Side-chain swaps in a minibinder against an SRPBCC family protein

The target is an SRPBCC family protein from Nitriliruptor sp.

Target sequence: MPTVSSSIEIAAPEEPVWDLESDPRRYPEWVVATDRMLDVPSDALRHGATYREYGGVAPFKSESEWLVTVFEPHRRQVHLGDDGTVELELTIEIEPIDGGSRLTHTLEARPRGLLGALLRLMWPLIVSRRLQRSNDQTVANAKRLVESGST

Starting binder sequence: SSSSAASAGSGLSDEEKKATIRSFMKRFRSLGERDKSIDEGDPAFFREFNELFAEMRAFFAHNPELLEEALAQ

A model of the two together, with the target as the first chain:
């Protein structure tokens, strides 16, 4: 299955990283693949929370529905997304390290149907590189926001 | 020489379908090589990618067995 993973070290404890990750209202500020939120809870995320967004990696933009299936405070979240063509599994991991935290985003894509089959054909040459770049920039953005205190 | 080998009402022969798929893969490989060498989203790249994707989508909607066959390899 197509998978990309990005890690970055952040000079901050886990809590501010977790707080940023758990606030979907702010995703358009720093998540490269999130253009805007369509439907979000009024509170921070928790297990079983859902949200909807518009986004993706150009040229593939769509509306997607997301469900938080794992929520282990300050350590790990798993979000399961679906846009009708691709099921997405985002794993967010925060690990303490000397001098801060390590943030990892791992995204697995499970394409379905005709469009999904076409994406599987295109994955090795184009899609994986663009998705990897998006994922790398997203964790870099999180680092900037947390370290600058712009939360 | 006979010019018709297709069934009545059919659009493309098996040979024409194979040639179409080879063309798709050649164009797709060409786009992939360009994507490695460009820094950011080139508007011409996105236009060509979208055109290819739309053509492939239309073709495989009418020929789903050919797509499944390619993916099984």
């Amino acid at each position: 299955m197509p998978t990309v993973s990005s890690s970055i070290e952040i000079a901050a404890p886990e809590e501010p990283v977790w707080d940023l990750e758990s606030d979907p209202r702010r995703y358009p500020e720093w998540v490269v693949a999130t253009d805007r939120m369509l439907d979000v809870p009024s509170d921070a995320l928790r297990h079983g929370a859902t949200y909807r967004e518009y986004g993706g990696v150009a040229p593939f933009k769509s509306e997607s529905e997301w469900l938080v299936t794992v929520f282990e405070p300050h350590r790990r979240q798993v979000h399961l997304g679906d846009d009708g063509t691709v099921e997405l599994e985002l794993t967010i991991e925060i690990e303490p390290i000397d001098g801060g935290s390590r943030l990892t985003h791992t995204l697995e894509a499970r394409p379905r149907g005709l469009l999904g089959a076409l994406l599987r054909l295109m994955w090795p040459l184009i899609v994986s590189r663009r998705l990897q770049r998006s994922n790398d920039q997203t964790v870099a953005n999180a680092k900037r926001l947390v370290e600058s205190g712009s939360t | 020489s006979s010019s018709s080998a297709a069934s009545a009402g059919s659009g493309l022969s098996d040979e024409e379908k194979k040639a179409t798929i080879r063309s798709f893969m050649k164009r797709f490989r060409s786009l992939g090589e360009r994507d490695k060498s460009i820094d950011e989203g080139d508007p011409a790249f996105f236009r060509e990618f979208n055109e290819l994707f739309a053509e492939m989508r239309a073709f495989f909607a009418h020929n789903p067995e050919l797509l499944e066959e390619a993916l099984a390899q």

All structures and effects described here were computed, and none was measured by experiment.

The first step made the swaps F45Y/F49N, and predicted affinity decreased relative to the starting design, which was the incumbent (the best design so far). In the binder's third helix, F45 had rested against target I126 and R130, and F49 against target P59, F60, M122 and I126. The variant could not be placed reliably. A polar amide may be a poor match for the greasy patch under position 49, though this step did not separate the swaps.

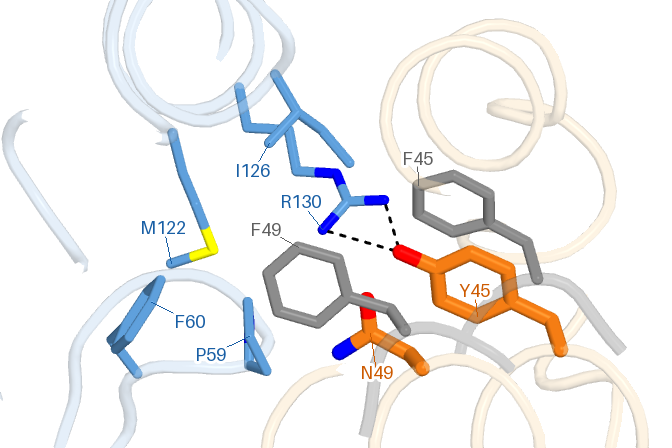
F45Y/F49N with target P59, F60, M122, I126 and R130; close-ups show old side chains in gray, new ones in orange and target residues in blue. Dashes in these pictures mark polar contacts in a single prediction; some don't hold up in repeat predictions, and the text doesn't count them.

D35T, in the binder's second helix, was predicted to disfavor binding. The aspartate had formed salt bridges with R129, R130 and R133, a positively charged cluster on a target helix. With threonine, no dependable binding geometry emerged. Its short, branched side chain probably could not stand in for a carboxylate as a partner for those arginines.

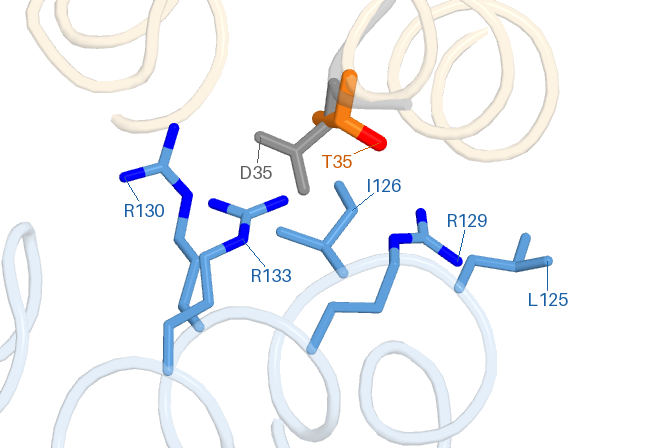
D35T laid onto the earlier design's pose, near target R129, R130 and R133.

Grafting D35I onto the incumbent loosened its modelled grip, and the binder's position was again uncertain. Isoleucine has no side-chain atom that can accept a hydrogen bond, so it likely left the target's arginines facing plain hydrocarbon. The starting design stayed in place.

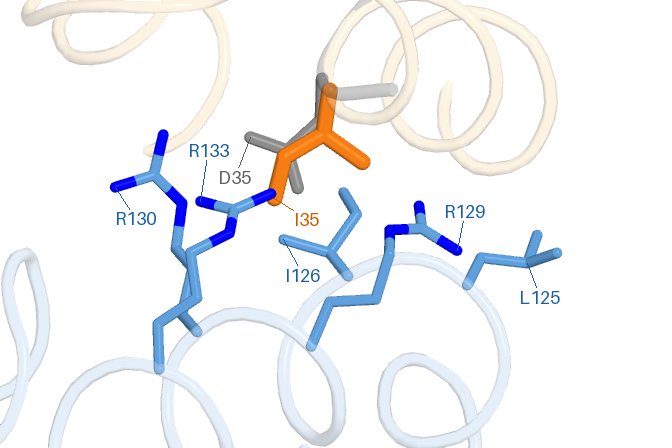
D35I laid onto the earlier design's pose, near target R129, R130 and R133.

Predicted affinity was maintained after L67M, in the binder's fourth helix. Methionine lay against target A117 and L118 just as leucine had, while binder F28 lost touch with target L125. One flexible hydrophobic side chain apparently substituted for another, and the swap was not kept.

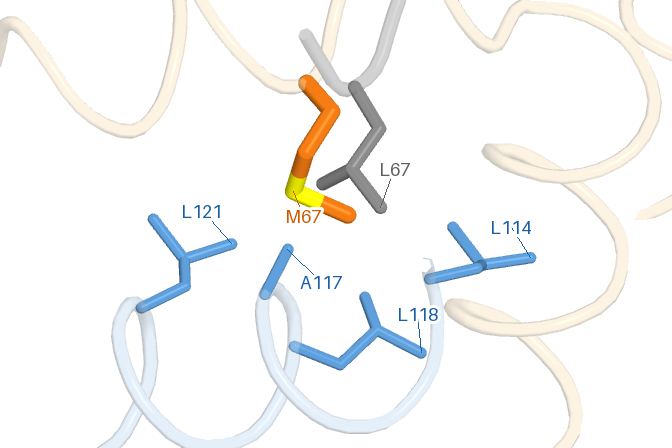
L67M with target L114, A117, L118 and L121.

A61W/L67K had a neutral influence on computed binding. Binder A61, in the third helix, had only grazed target L114, and tryptophan found no lasting contact. K67 shifted from target A117 and L118 to L114, perhaps using the hydrocarbon part of its side chain. Binder L31, I38 and F60 picked up target I126, R133 and L114, respectively, while K36 stopped packing against target R129 and L71 left target R120 and L121. These changes seemed to cancel, and the incumbent stood.

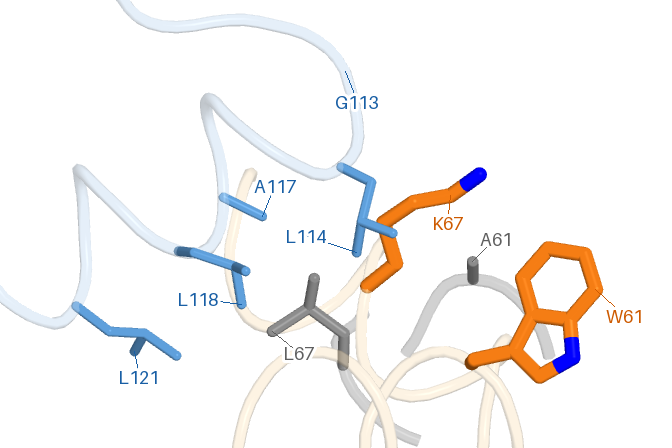
A61W/L67K with target G113, L114, A117, L118 and L121.

Adding L71V left the predicted grip essentially unchanged. In the binder's fourth helix, the shorter valine still reached target R120 and L121 but no longer A117, and binder E68 formed a salt bridge with R120. A little lost packing may have been traded for a charge pair. The swap was not carried forward.

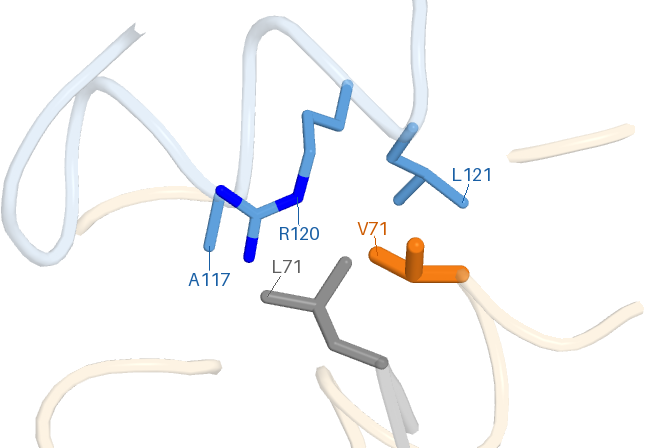
L71V with target A117, R120 and L121.

With A61K, computed affinity held steady. Lysine brushed target L114 as lightly as alanine had, suggesting that binder position 61 lay too far toward the rim for the extra length or charge to matter. Alanine stayed.

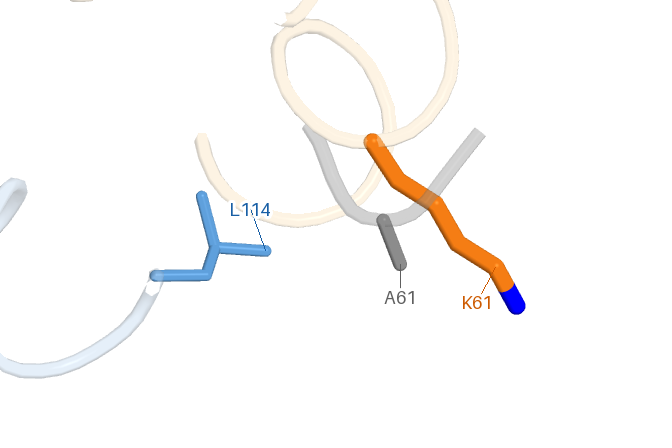
A61K with target L114.

F45Y on its own was predicted to be neutral for binding, and it was not adopted. Tyrosine only skimmed target I126 and R130, where phenylalanine had packed against them, but the model tolerated the looser contact. This pointed to F49N, alone or in combination, as the trouble in the first step.

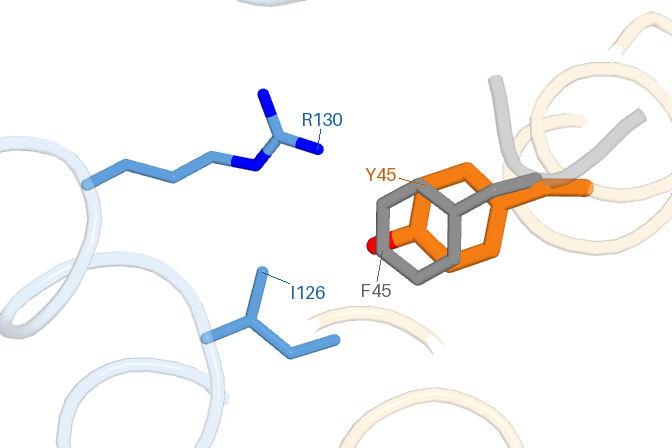
F45Y with target I126 and R130.

Putting F45Y/L67H onto the incumbent weakened its modelled hold. No trustworthy complex came out, so the new contacts could not be read. Since F45Y alone had been neutral, suspicion fell on L67H or the pairing. A rigid, polar imidazole may fit beside target A117 and L118 less readily than the flexible leucine, methionine or lysine chains.

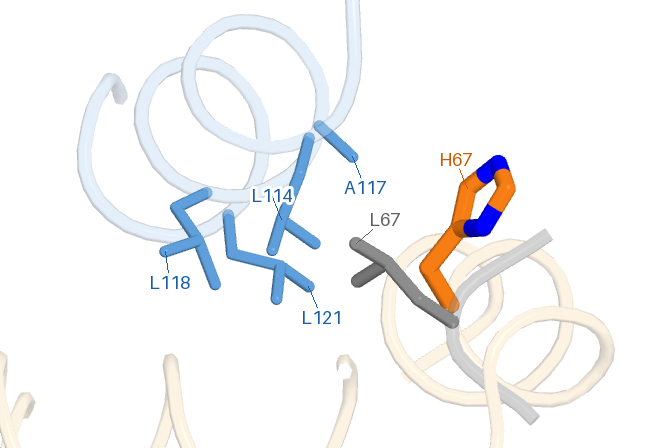
L67H with target L114, A117, L118 and L121.

Following F49I/M56A, both in the binder's third helix, predicted affinity stayed about level. I49 kept target P59 but gave up target F60, M122 and I126, and A56 hardly reached target L118, which methionine had covered. Binder N50 gained target P59 and F53 gained target L119, while F28 lost target I126. The pair was dropped, but it suggested that position 49 could do without an aromatic ring.

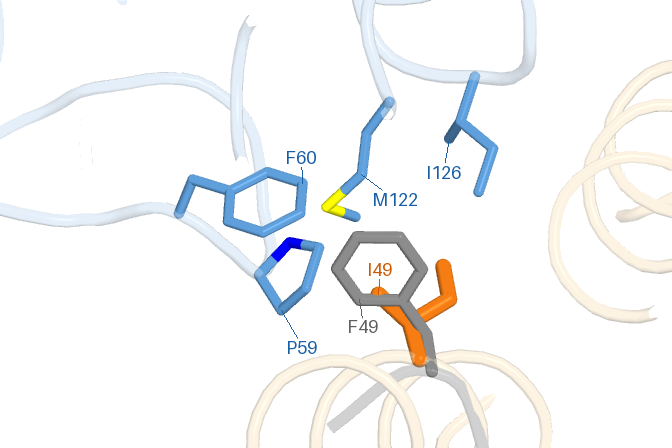
F49I with target P59, F60, M122 and I126.

F28R, in the binder's second helix, was predicted to favor binding. Phenylalanine had packed against target M122, L125 and I126. Arginine kept M122 and L125 and added a hydrogen bond to the backbone of target L121. Its long stem could apparently serve the hydrophobic surface while its tip reached a polar partner that phenylalanine could not use. Binder L31 gained target I126, and L52 took over from F53 against target M122. This design became the incumbent.

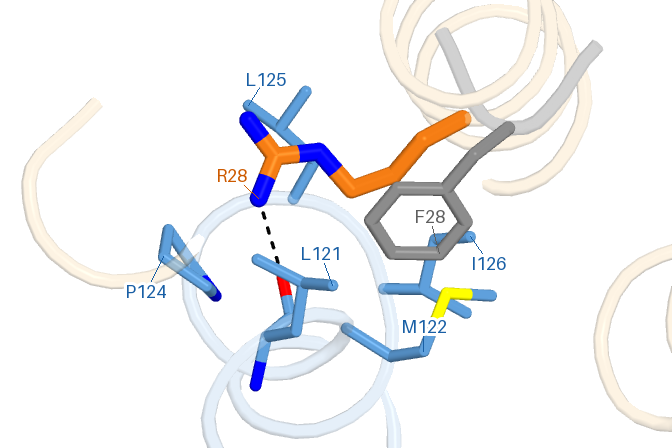
F28R with target L121, M122, P124, L125 and I126.

Grafting A61L/L67A onto the new incumbent loosened its predicted grip greatly, and the model found no convincing placement. Binder L67 had been resting on target A117, and A61 had barely reached L114. As position 61 had accepted bulky residues before, trimming position 67 to a methyl group was the likelier cause, although neither swap was tried alone.

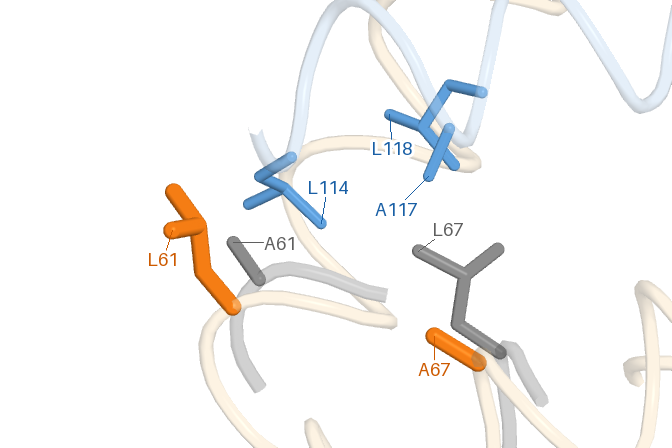
A61L/L67A with target L114, A117 and L118.

Computed affinity was maintained with D35N/L52F. Binder N35 made a hydrogen bond to target R130 in place of the aspartate's salt bridges to R129 and R130, and F52 sat on target M122 as leucine had. Binder R28 gained packing with target L121 and F53 regained M122, while R29 and L31 lost target L125 and I126. Unlike threonine or isoleucine, asparagine preserves aspartate's shape and an accepting oxygen, which may explain the tolerance, though L52F could have offset a loss. Neither swap was kept.

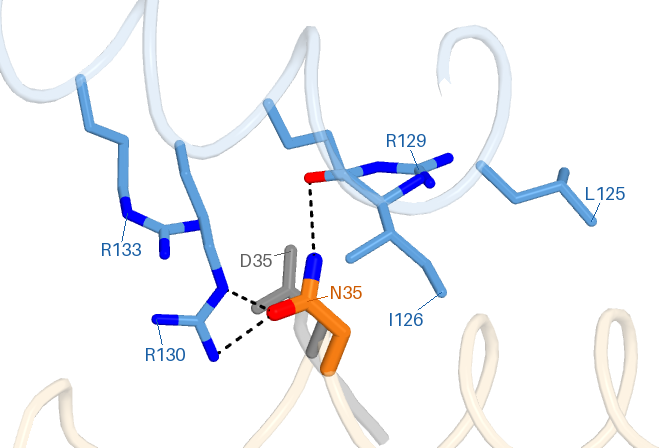
D35N with target L125, I126, R129, R130 and R133.

G32F/I38Q disfavored binding in the predictions. Binder G32, in the second helix, had lightly touched target L125, I126 and R129, and phenylalanine there packed against W123, L125 and I126. In the binder's loop, Q38 stayed as marginal to target R130 as isoleucine had been. Binder D35 gained target I126, but R29, L31 and K36 lost their packing with L125, I126 and R129. The ring may have wedged the helix away from the target, but its effect was not isolated.

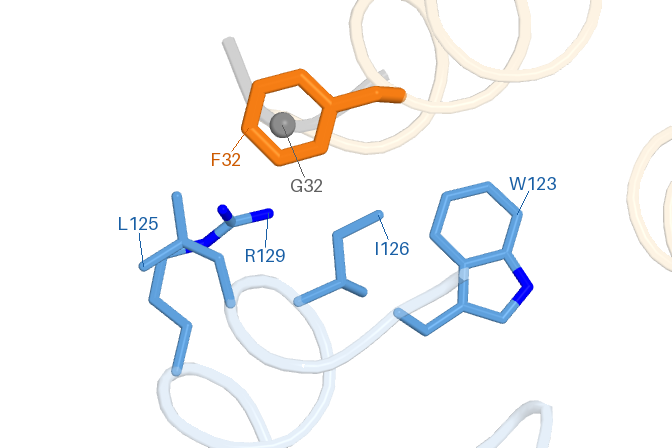
G32F with target W123, L125, I126 and R129.

Adding I38V/F46L improved the modelled grip, and this design became the incumbent. Binder V38 still only grazed target R130. In the third helix, L46 kept the phenylalanine's contacts with target loop residues A58 and P59 but released R130. Binder E40 gained a backbone hydrogen bond with R130, F53 returned to target M122, and L31 lost target I126. The smaller side chains may have let the binder's loop settle closer to R130, with the credit belonging to the pair.

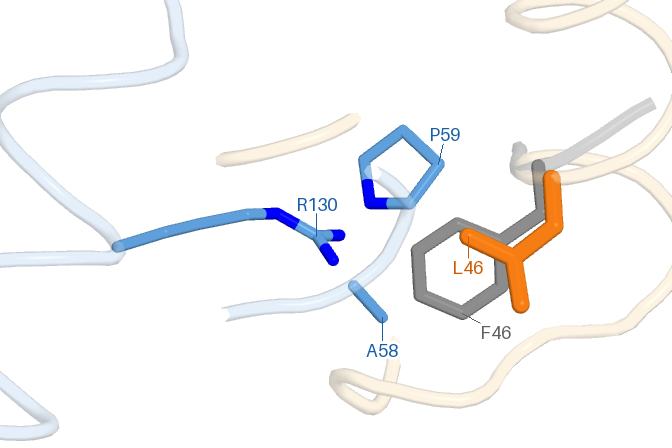
F46L with target A58, P59 and R130.

Predicted affinity fell sharply after F45M/L46K. Binder M45 lost the phenylalanine's packing against target I126 and only brushed R130, while K46 made no stable contact where leucine had covered target A58 and P59. Binder F53 also lost target M122. Removing hydrophobic contact at neighboring positions, and adding positive charge near an arginine-rich surface, could both have contributed. The incumbent was retained.

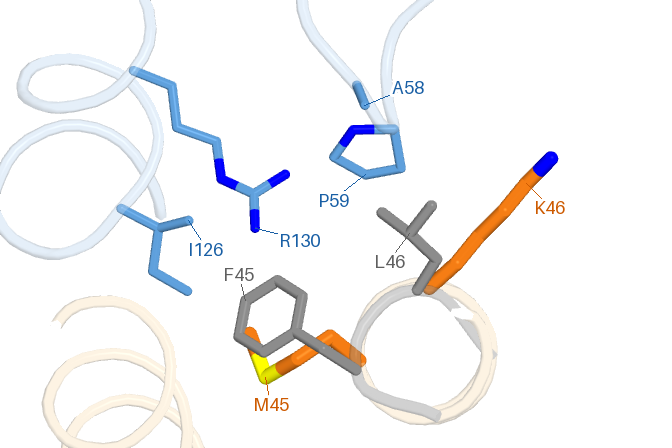
F45M/L46K with target A58, P59, I126 and R130.

F49V was predicted to favor binding strongly, and it was kept. Valine held on to target P59 and F60 and gave up M122 and I126. Binder R28 moved its packing from target M122 and L125 to P124 and I126, L31 regained target I126, and D35 lost its salt bridge to target R129. The contacts alone did not account for so large a gain. Perhaps a compact hydrophobe let the binder seat better. Asparagine would have lacked that hydrophobicity, and the larger isoleucine had been tried only alongside M56A in an earlier background.

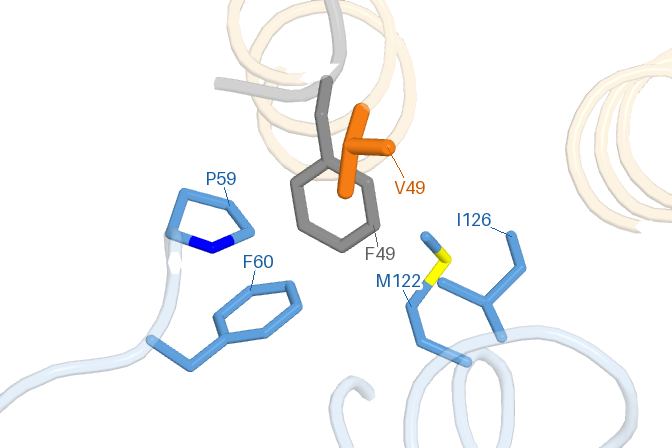
F49V with target P59, F60, M122 and I126.

The best design overall carried F28R/I38V/F46L/F49V. It had a confidently modelled interface and was predicted to bind far better than the start.

Final binder sequence: SSSSAASAGSGLSDEEKKATIRSFMKRRRSLGERDKSVDEGDPAFLREVNELFAEMRAFFAHNPELLEEALAQ

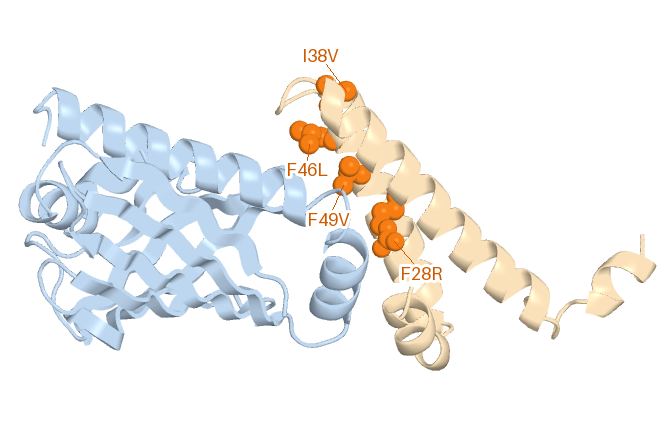
The final complex, with the target in pale blue, the binder in pale orange and side chains that differ from the start as orange spheres.

For this target, the predictions favored a hydrophobic face with well-placed polar groups beside it. Binder L46 and V49 covered the patch around target A58, P59 and F60, where modest aliphatic side chains did well. Binder L52, F53, M56 and F60 lay along the target's hydrophobic helix between L115 and M122, with L67 and L71 continuing the contact around A117, R120 and L121. Position 45 accepted either aromatic residue tried beside target R130, and position 67 tolerated long, flexible side chains, while 61 offered little to gain.

On the polar side, the predictions favored arginine at binder position 28, reaching the backbone of target L121, and acidic residues facing the target's arginines: D35 and E40 both ended up salt-bridged to R130 and R133. Asparagine looked tolerable at 35, but threonine and isoleucine were disfavored. Other choices to avoid, on the weaker evidence of paired swaps, were a bulky ring at 32, methionine at 45 together with lysine at 46, asparagine at 49, and alanine or histidine at 67.